User: A histidine sits on a strand in this site, with hydrophobic and basic side chains nearby. The target is a PTS EIIA type-2 domain-containing protein from Planctomycetota, and the binder is a 66-residue minibinder.

Target: MNVLEVLNIDCVKVPLVAHDKRGVIGELVDALAASGAVADAEAVKHIVWQREAQRSTGIGEGLALPHGKSSAVKRIAMAIGKPAQPMEYESIDKKPVRLIVLLVSPPEAVSEHIQALGRVSRLMTNPEFREKLYSSQSADALYSLFRKAETAE

Starting binder: MNAYQKYKKLMRRVMRTGIYTIGEALRLEQLFKKAVDEGIHEPGVTGDDQIEFGMKILELRMKLLQ

Co-folded model of the target and the binder:
Amino acid sequence: MNVLEVLNIDCVKVPLVAHDKRGVIGELVDALAASGAVADAEAVKHIVWQREAQRSTGIGEGLALPHGKSSAVKRIAMAIGKPAQPMEYESIDKKPVRLIVLLVSPPEAVSEHIQALGRVSRLMTNPEFREKLYSSQSADALYSLFRKAETAE
Amino acid sequence: MNAYQKYKKLMRRVMRTGIYTIGEALRLEQLFKKAVDEGIHEPGVTGDDQIEFGMKILELRMKLLQ
Repeated sequence: MNVLEVLNIDCVKVPLVAHDKRGVIGELVDALAASGAVADAEAVKHIVWQREAQRSTGIGEGLALPHGKSSAVKRIAMAIGKPAQPMEYESIDKKPVRLIVLLVSPPEAVSEHIQALGRVSRLMTNPEFREKLYSSQSADALYSLFRKAETAE
Repeated sequence: MNAYQKYKKLMRRVMRTGIYTIGEALRLEQLFKKAVDEGIHEPGVTGDDQIEFGMKILELRMKLLQ
């Protein structure tokens, strides 16, 4: 799985305007709706928030992976946001979140969904890559880091 | 055993003991990916369940980095 297959530069937000979990999820879903990947933004926000509210998707080292599966999603799509400041997210390691990677998919794309989250998580295990992402000052800079990571193979 | 049964056996042990290696986290990921790609799962397991099973594997790997 190549992250750029599901990530459009227009769906990279640096910085995010919102400053809480529900707000950042809404902001990222709206970006996906504007790109044409989401047919019903409110339905998708609801599904993603319902999952996030059950148990945080902050899986450690500053990364959160809010996600959802919905018939209102036309194709598997990713949005990435960097909050203006490290954000409280109730992460499993109790550290603030510095990058939010939202992934949404139609009901039939379960394998692709799992692979996309896995690819991002694997890239984020590299501390140098993480710190470059966390220092990014623009959507273009952040997107370029993913482009370089996927082409360096 | 099929890939899903192997995945479940290993995951059950990991969750019971809390003791595992990076190699075992990678094997969980490989077995689970194979099971999902081949459509192998227990009756009643939904696509939402499969996504959450995958999330747990990612959490286990991330925990070893902390």

How are the mutants judged?

Advisor: Each is compared with the current lead, the best design so far. All structures and outcomes are computed rather than measured.

User: Is M62F likely to harm binding?

Advisor: No, it is predicted to help, and this mutant becomes the current lead. On binder helix 3, Met62 rests against target Ile59 and Glu61. Phe62 keeps both and adds Gly60, Leu63, Ser121, Met124 and Thr125. The ring probably fills this space better, although binder Arg61 loses its hydrogen bond to target Ser121.

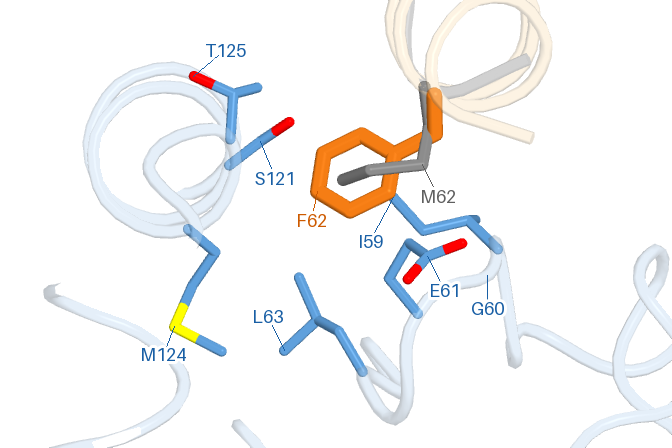
M62F, with the old side chain gray, the new one orange, and target residues including Ile59, Leu63 and Met124 blue. In every panel, a dashed line is a polar contact in that particular model; only those that persist from model to model count as bonds in the text.

User: Does I51E give the target a stronger partner?

Advisor: No, a far weaker one is predicted. Ile51, on binder helix 3, lies against target Lys69 and His113. The mutant cannot be placed reliably, so its contacts are unknown, but burying a charge here may be costly.

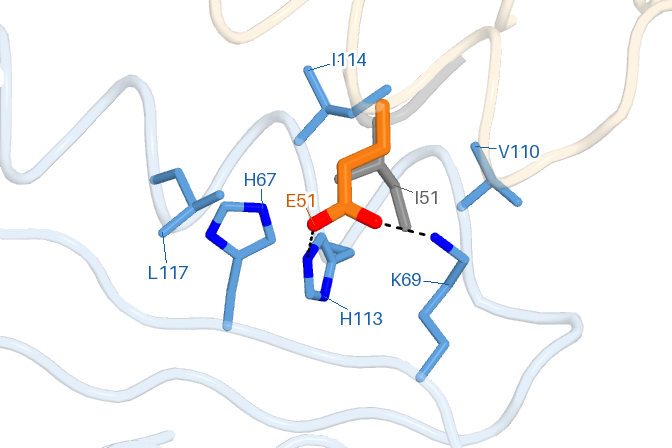
I51E, with target His67, Lys69 and His113.

User: Does E29P improve complementarity?

Advisor: No, predicted binding worsens sharply. Glu29, on binder helix 2, forms a salt bridge with target Arg122, whereas proline finds no lasting partner. Binder Asp37 also loses its hydrogen bond to target Ser111, so proline may disturb the helix as well.

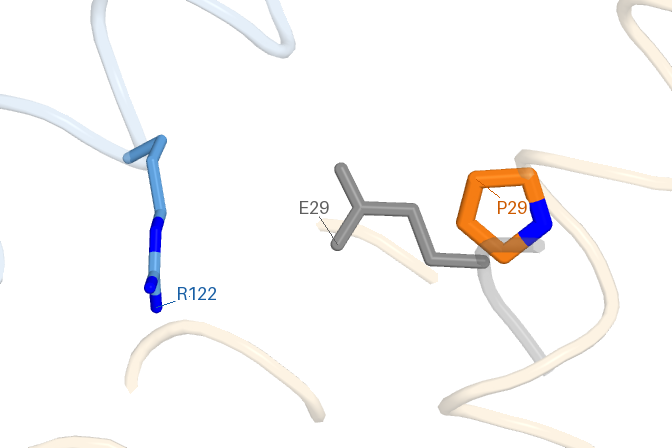
E29P beside target Arg122.

User: Does K33I compromise binding?

Advisor: No, it is a predicted improvement and joins the current lead. Both side chains touch target Gln115 from binder helix 2, and binder Arg61 regains its hydrogen bond to target Ser121. Shedding a positive charge may suit this basic surface.

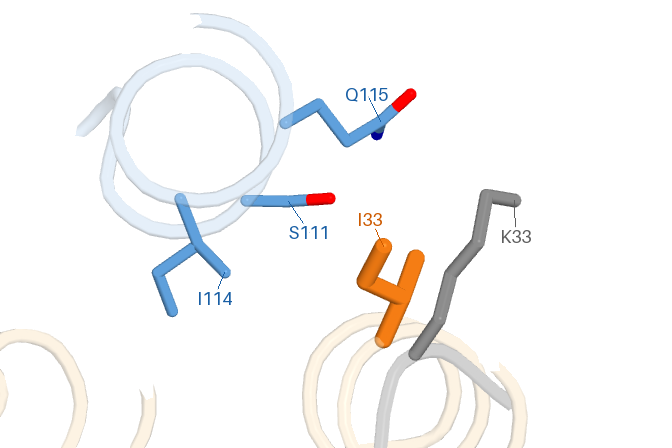
K33I, with target Ser111, Ile114 and Gln115.

User: Does L65M sacrifice binding strength?

Advisor: Yes, modelled strength falls, so leucine stays. Near the end of binder helix 3, Leu65 meets target Glu61 and Thr125, while methionine keeps only Thr125. Its greater flexibility may be a cost.

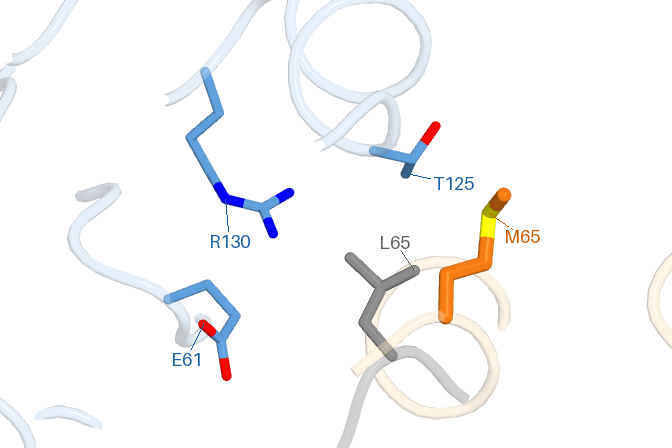
L65M, with target Glu61, Thr125 and Arg130.

User: Are F32L and L58V together likely to be harmful?

Advisor: No, they are predicted to help, and both enter the current lead. On binder helix 2, Leu32 keeps phenylalanine's contact with target Ile114. On helix 3, Val58 keeps target Ser121 but gives up Leu117 and Gly118. Binder Ile33, Val36 and Met55 now reach target Ile114, Val110 and Leu117, respectively. Smaller side chains may let their neighbours settle closer, but neither edit can be credited alone.

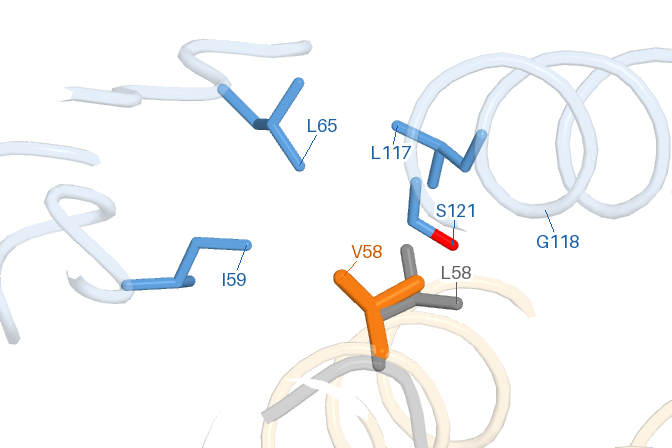
L58V, with target Leu117, Gly118 and Ser121.

User: Do I33H and I51Q make a stronger partner than the current lead?

Advisor: No, a weaker one is expected. Binder His33 keeps target Gln115 but loses Ile114, while binder Gln51 still meets target Lys69 and His113. Both edits put polar groups where isoleucine was packed, and either could be responsible.

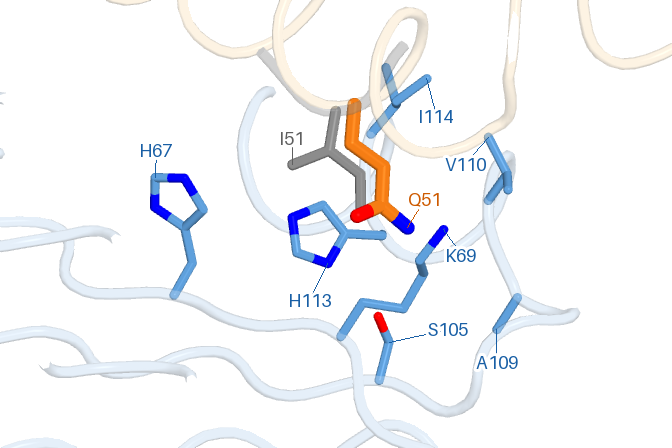
I51Q, with target Lys69, Val110 and His113.

User: Does E59W improve the fit at the interface?

Advisor: No, predicted binding is about unchanged, so the edit is not kept. Glu59, on binder helix 3, pairs with target Arg55, whereas tryptophan leans on target Ile92. The salt bridge appears replaceable.

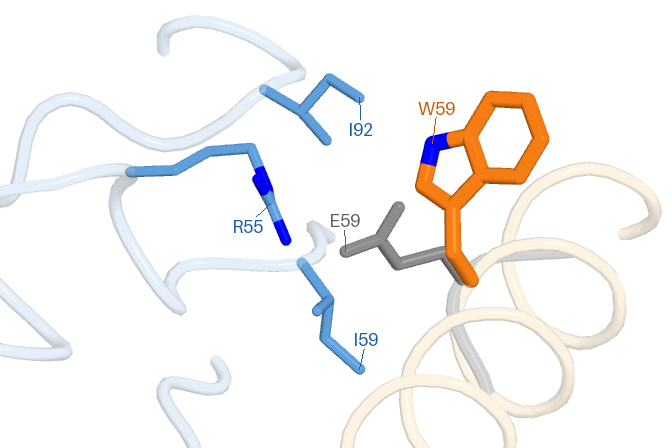
E59W, with target Arg55, Ile59 and Ile92.

User: Do E52D and M55Q compromise binding?

Advisor: No, in the predictions they roughly match the current lead, which stays. On binder helix 3, Asp52 keeps glutamate's salt bridge to target Arg51 but loses the hydrogen bond to target His67. Binder Gln55 retains His67 but drops methionine's contacts with target Leu65 and Leu117. The surviving charge pair may be what counts here.

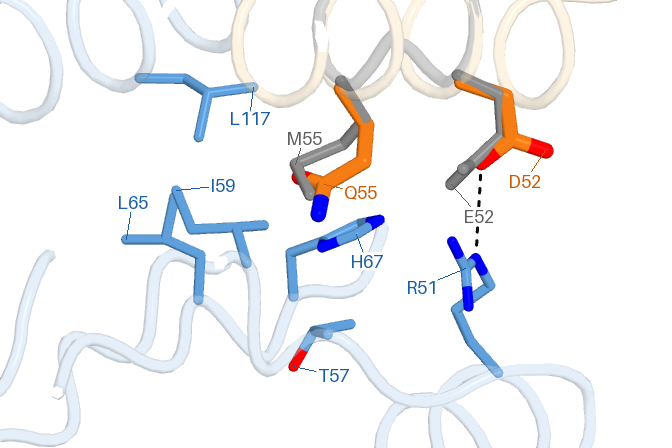
M55Q and E52D, with target Arg51, Leu65, His67 and Leu117.

User: Does E59A cost any binding strength?

Advisor: No, computed strength is roughly preserved, and the current lead stands. Binder Ala59 gives up the salt bridge to target Arg55 with no stable contact in exchange, suggesting that this bridge contributes little.

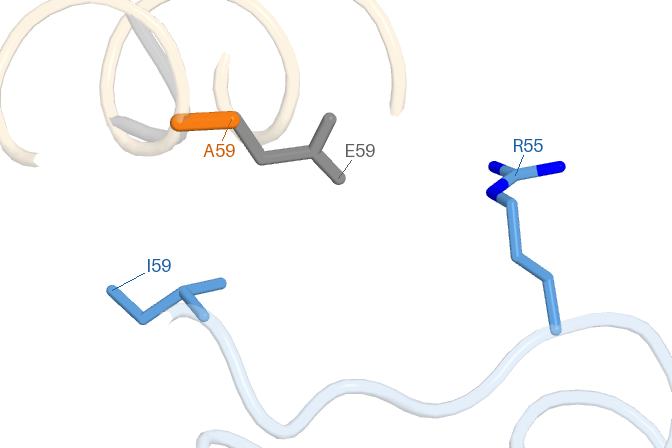
E59A beside target Arg55 and Ile59.

User: Is L65V likely to hurt binding?

Advisor: No, it is predicted to be neutral and is not carried forward. Binder Val65 keeps target Thr125 and loses Glu61, which binder Gln66 picks up. Methionine loses the same contact and fares worse, so that loss alone does not explain the outcomes.

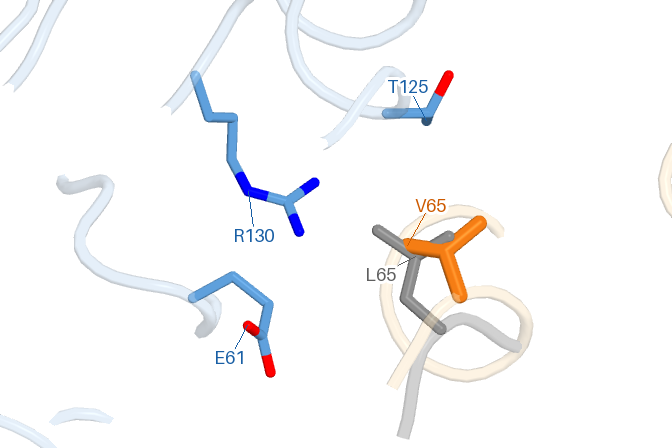
L65V, with target Glu61, Thr125 and Arg130.

User: Does the target get a stronger partner with I22Q?

Advisor: No, an equivalent one is predicted, so isoleucine stays. Ile22, on binder helix 2, has no consistent target contact, and glutamine only grazes target Thr125. The position seems peripheral.

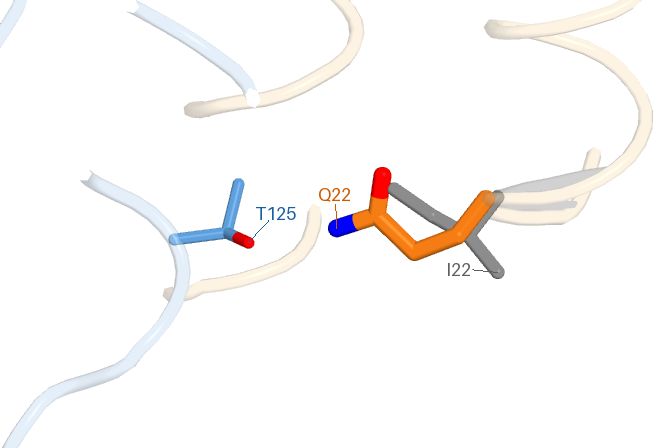
I22Q beside target Thr125.

User: Does G47A improve complementarity?

Advisor: No, modelled binding is much the same, and glycine remains. Gly47, on binder helix 3, brushes target Lys69 and Val110. Alanine sits against Lys69 while binder Asp48 loses its packing there, perhaps an even trade.

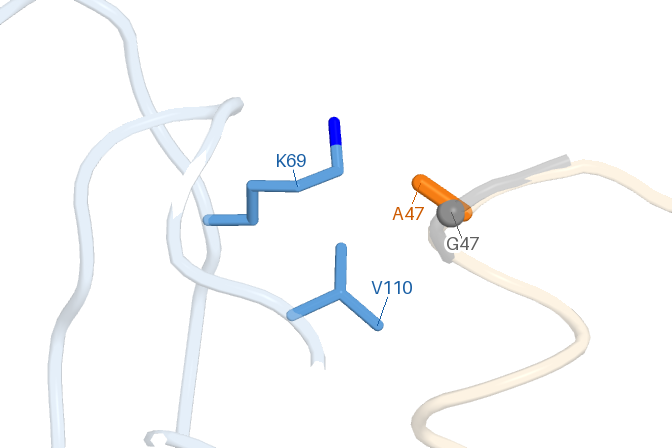
G47A beside target Lys69 and Val110.

User: Does F62Y compromise binding?

Advisor: No, it is predicted to match the current lead, which keeps phenylalanine. Binder Tyr62 still lies against target Ile59, Glu61 and Leu63, and adds hydrogen bonds to the backbone of target Ser121 and Met124. These may just repay the cost of taking the hydroxyl out of water.

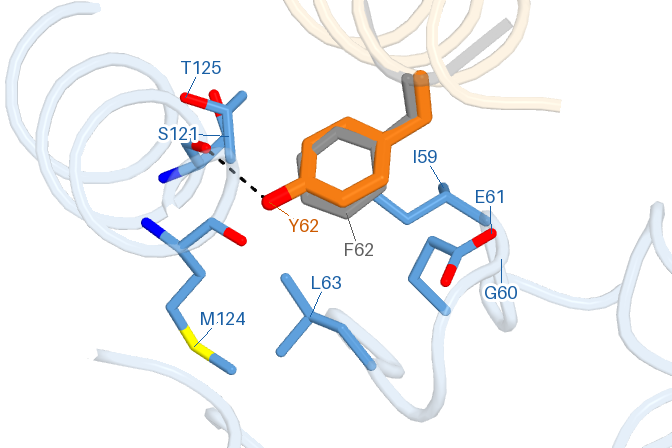
F62Y, with target Ile59, Leu63, Ser121 and Met124.

User: Do E52I and E59F sacrifice binding strength?

Advisor: Yes, predicted strength drops steeply, and no dependable binding arrangement emerges. The edits remove the binder acids that pair with target Arg51 and Arg55. Since position 59 tolerates tryptophan and alanine, suspicion falls on position 52 or the combined loss of charge, but neither edit is isolated.

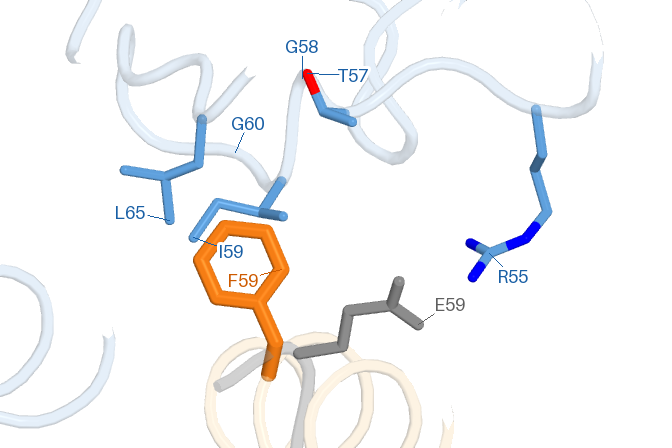
E59F, with the mutant laid onto the earlier design's pose, near target Arg55, Thr57 and Ile59.

User: Is E29K likely to be harmful?

Advisor: Yes, it is predicted to be very harmful. Binder Glu29 touches target Gly118 and pairs with Arg122. The mutant's placement is too uncertain to give contacts, but lysine plausibly turns that attraction into repulsion.

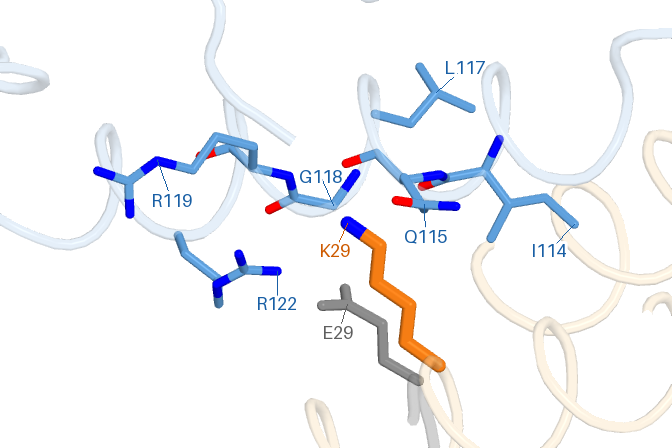
E29K, with the mutant laid onto the earlier design's pose, near target Gly118, Arg119 and Arg122.

User: Which design ranks best overall?

Advisor: The mutant carrying F32L, K33I, L58V and M62F. It has a confidently modelled interface and is predicted to bind far better than the start.

Its sequence: MNAYQKYKKLMRRVMRTGIYTIGEALRLEQLLIKAVDEGIHEPGVTGDDQIEFGMKIVELRFKLLQ

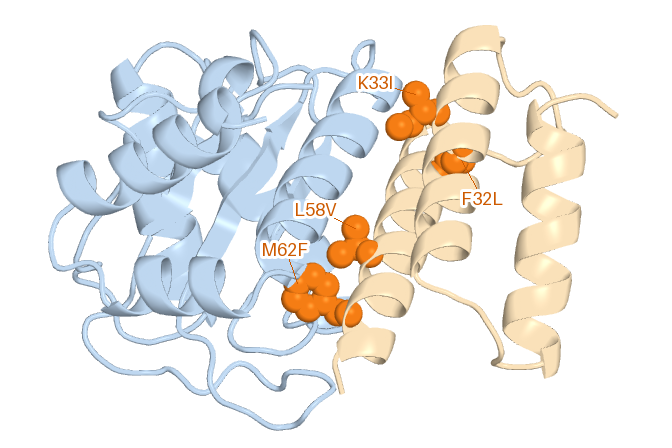
The whole final complex, with the target pale blue, the binder pale orange, and side chains that differ from the start as orange spheres.

User: What does this target want from a binder?

Advisor: The predictions favor hydrophobic packing from binder helices 2 and 3, supported by acids facing the target's basic residues. Binder position 62 suits an aromatic ring, phenylalanine or tyrosine, between the target's Ile59 loop and Ser121 helix. Isoleucine suits binder position 33, against target Ile114 and Gln115, and position 51, against target Lys69 and His113. The binder's smaller Leu32 and Val58 are favored as a pair, and position 65 accepts leucine or valine.

Among the binder's charges, the predictions favor Glu29 opposite target Arg122 and probably an acid at 52 opposite target Arg51, while position 59 is permissive. On the binder, they argue against proline or lysine at 29, glutamate at 51, polar replacements at 33 and 51 together, methionine at 65, and removing both acids at 52 and 59.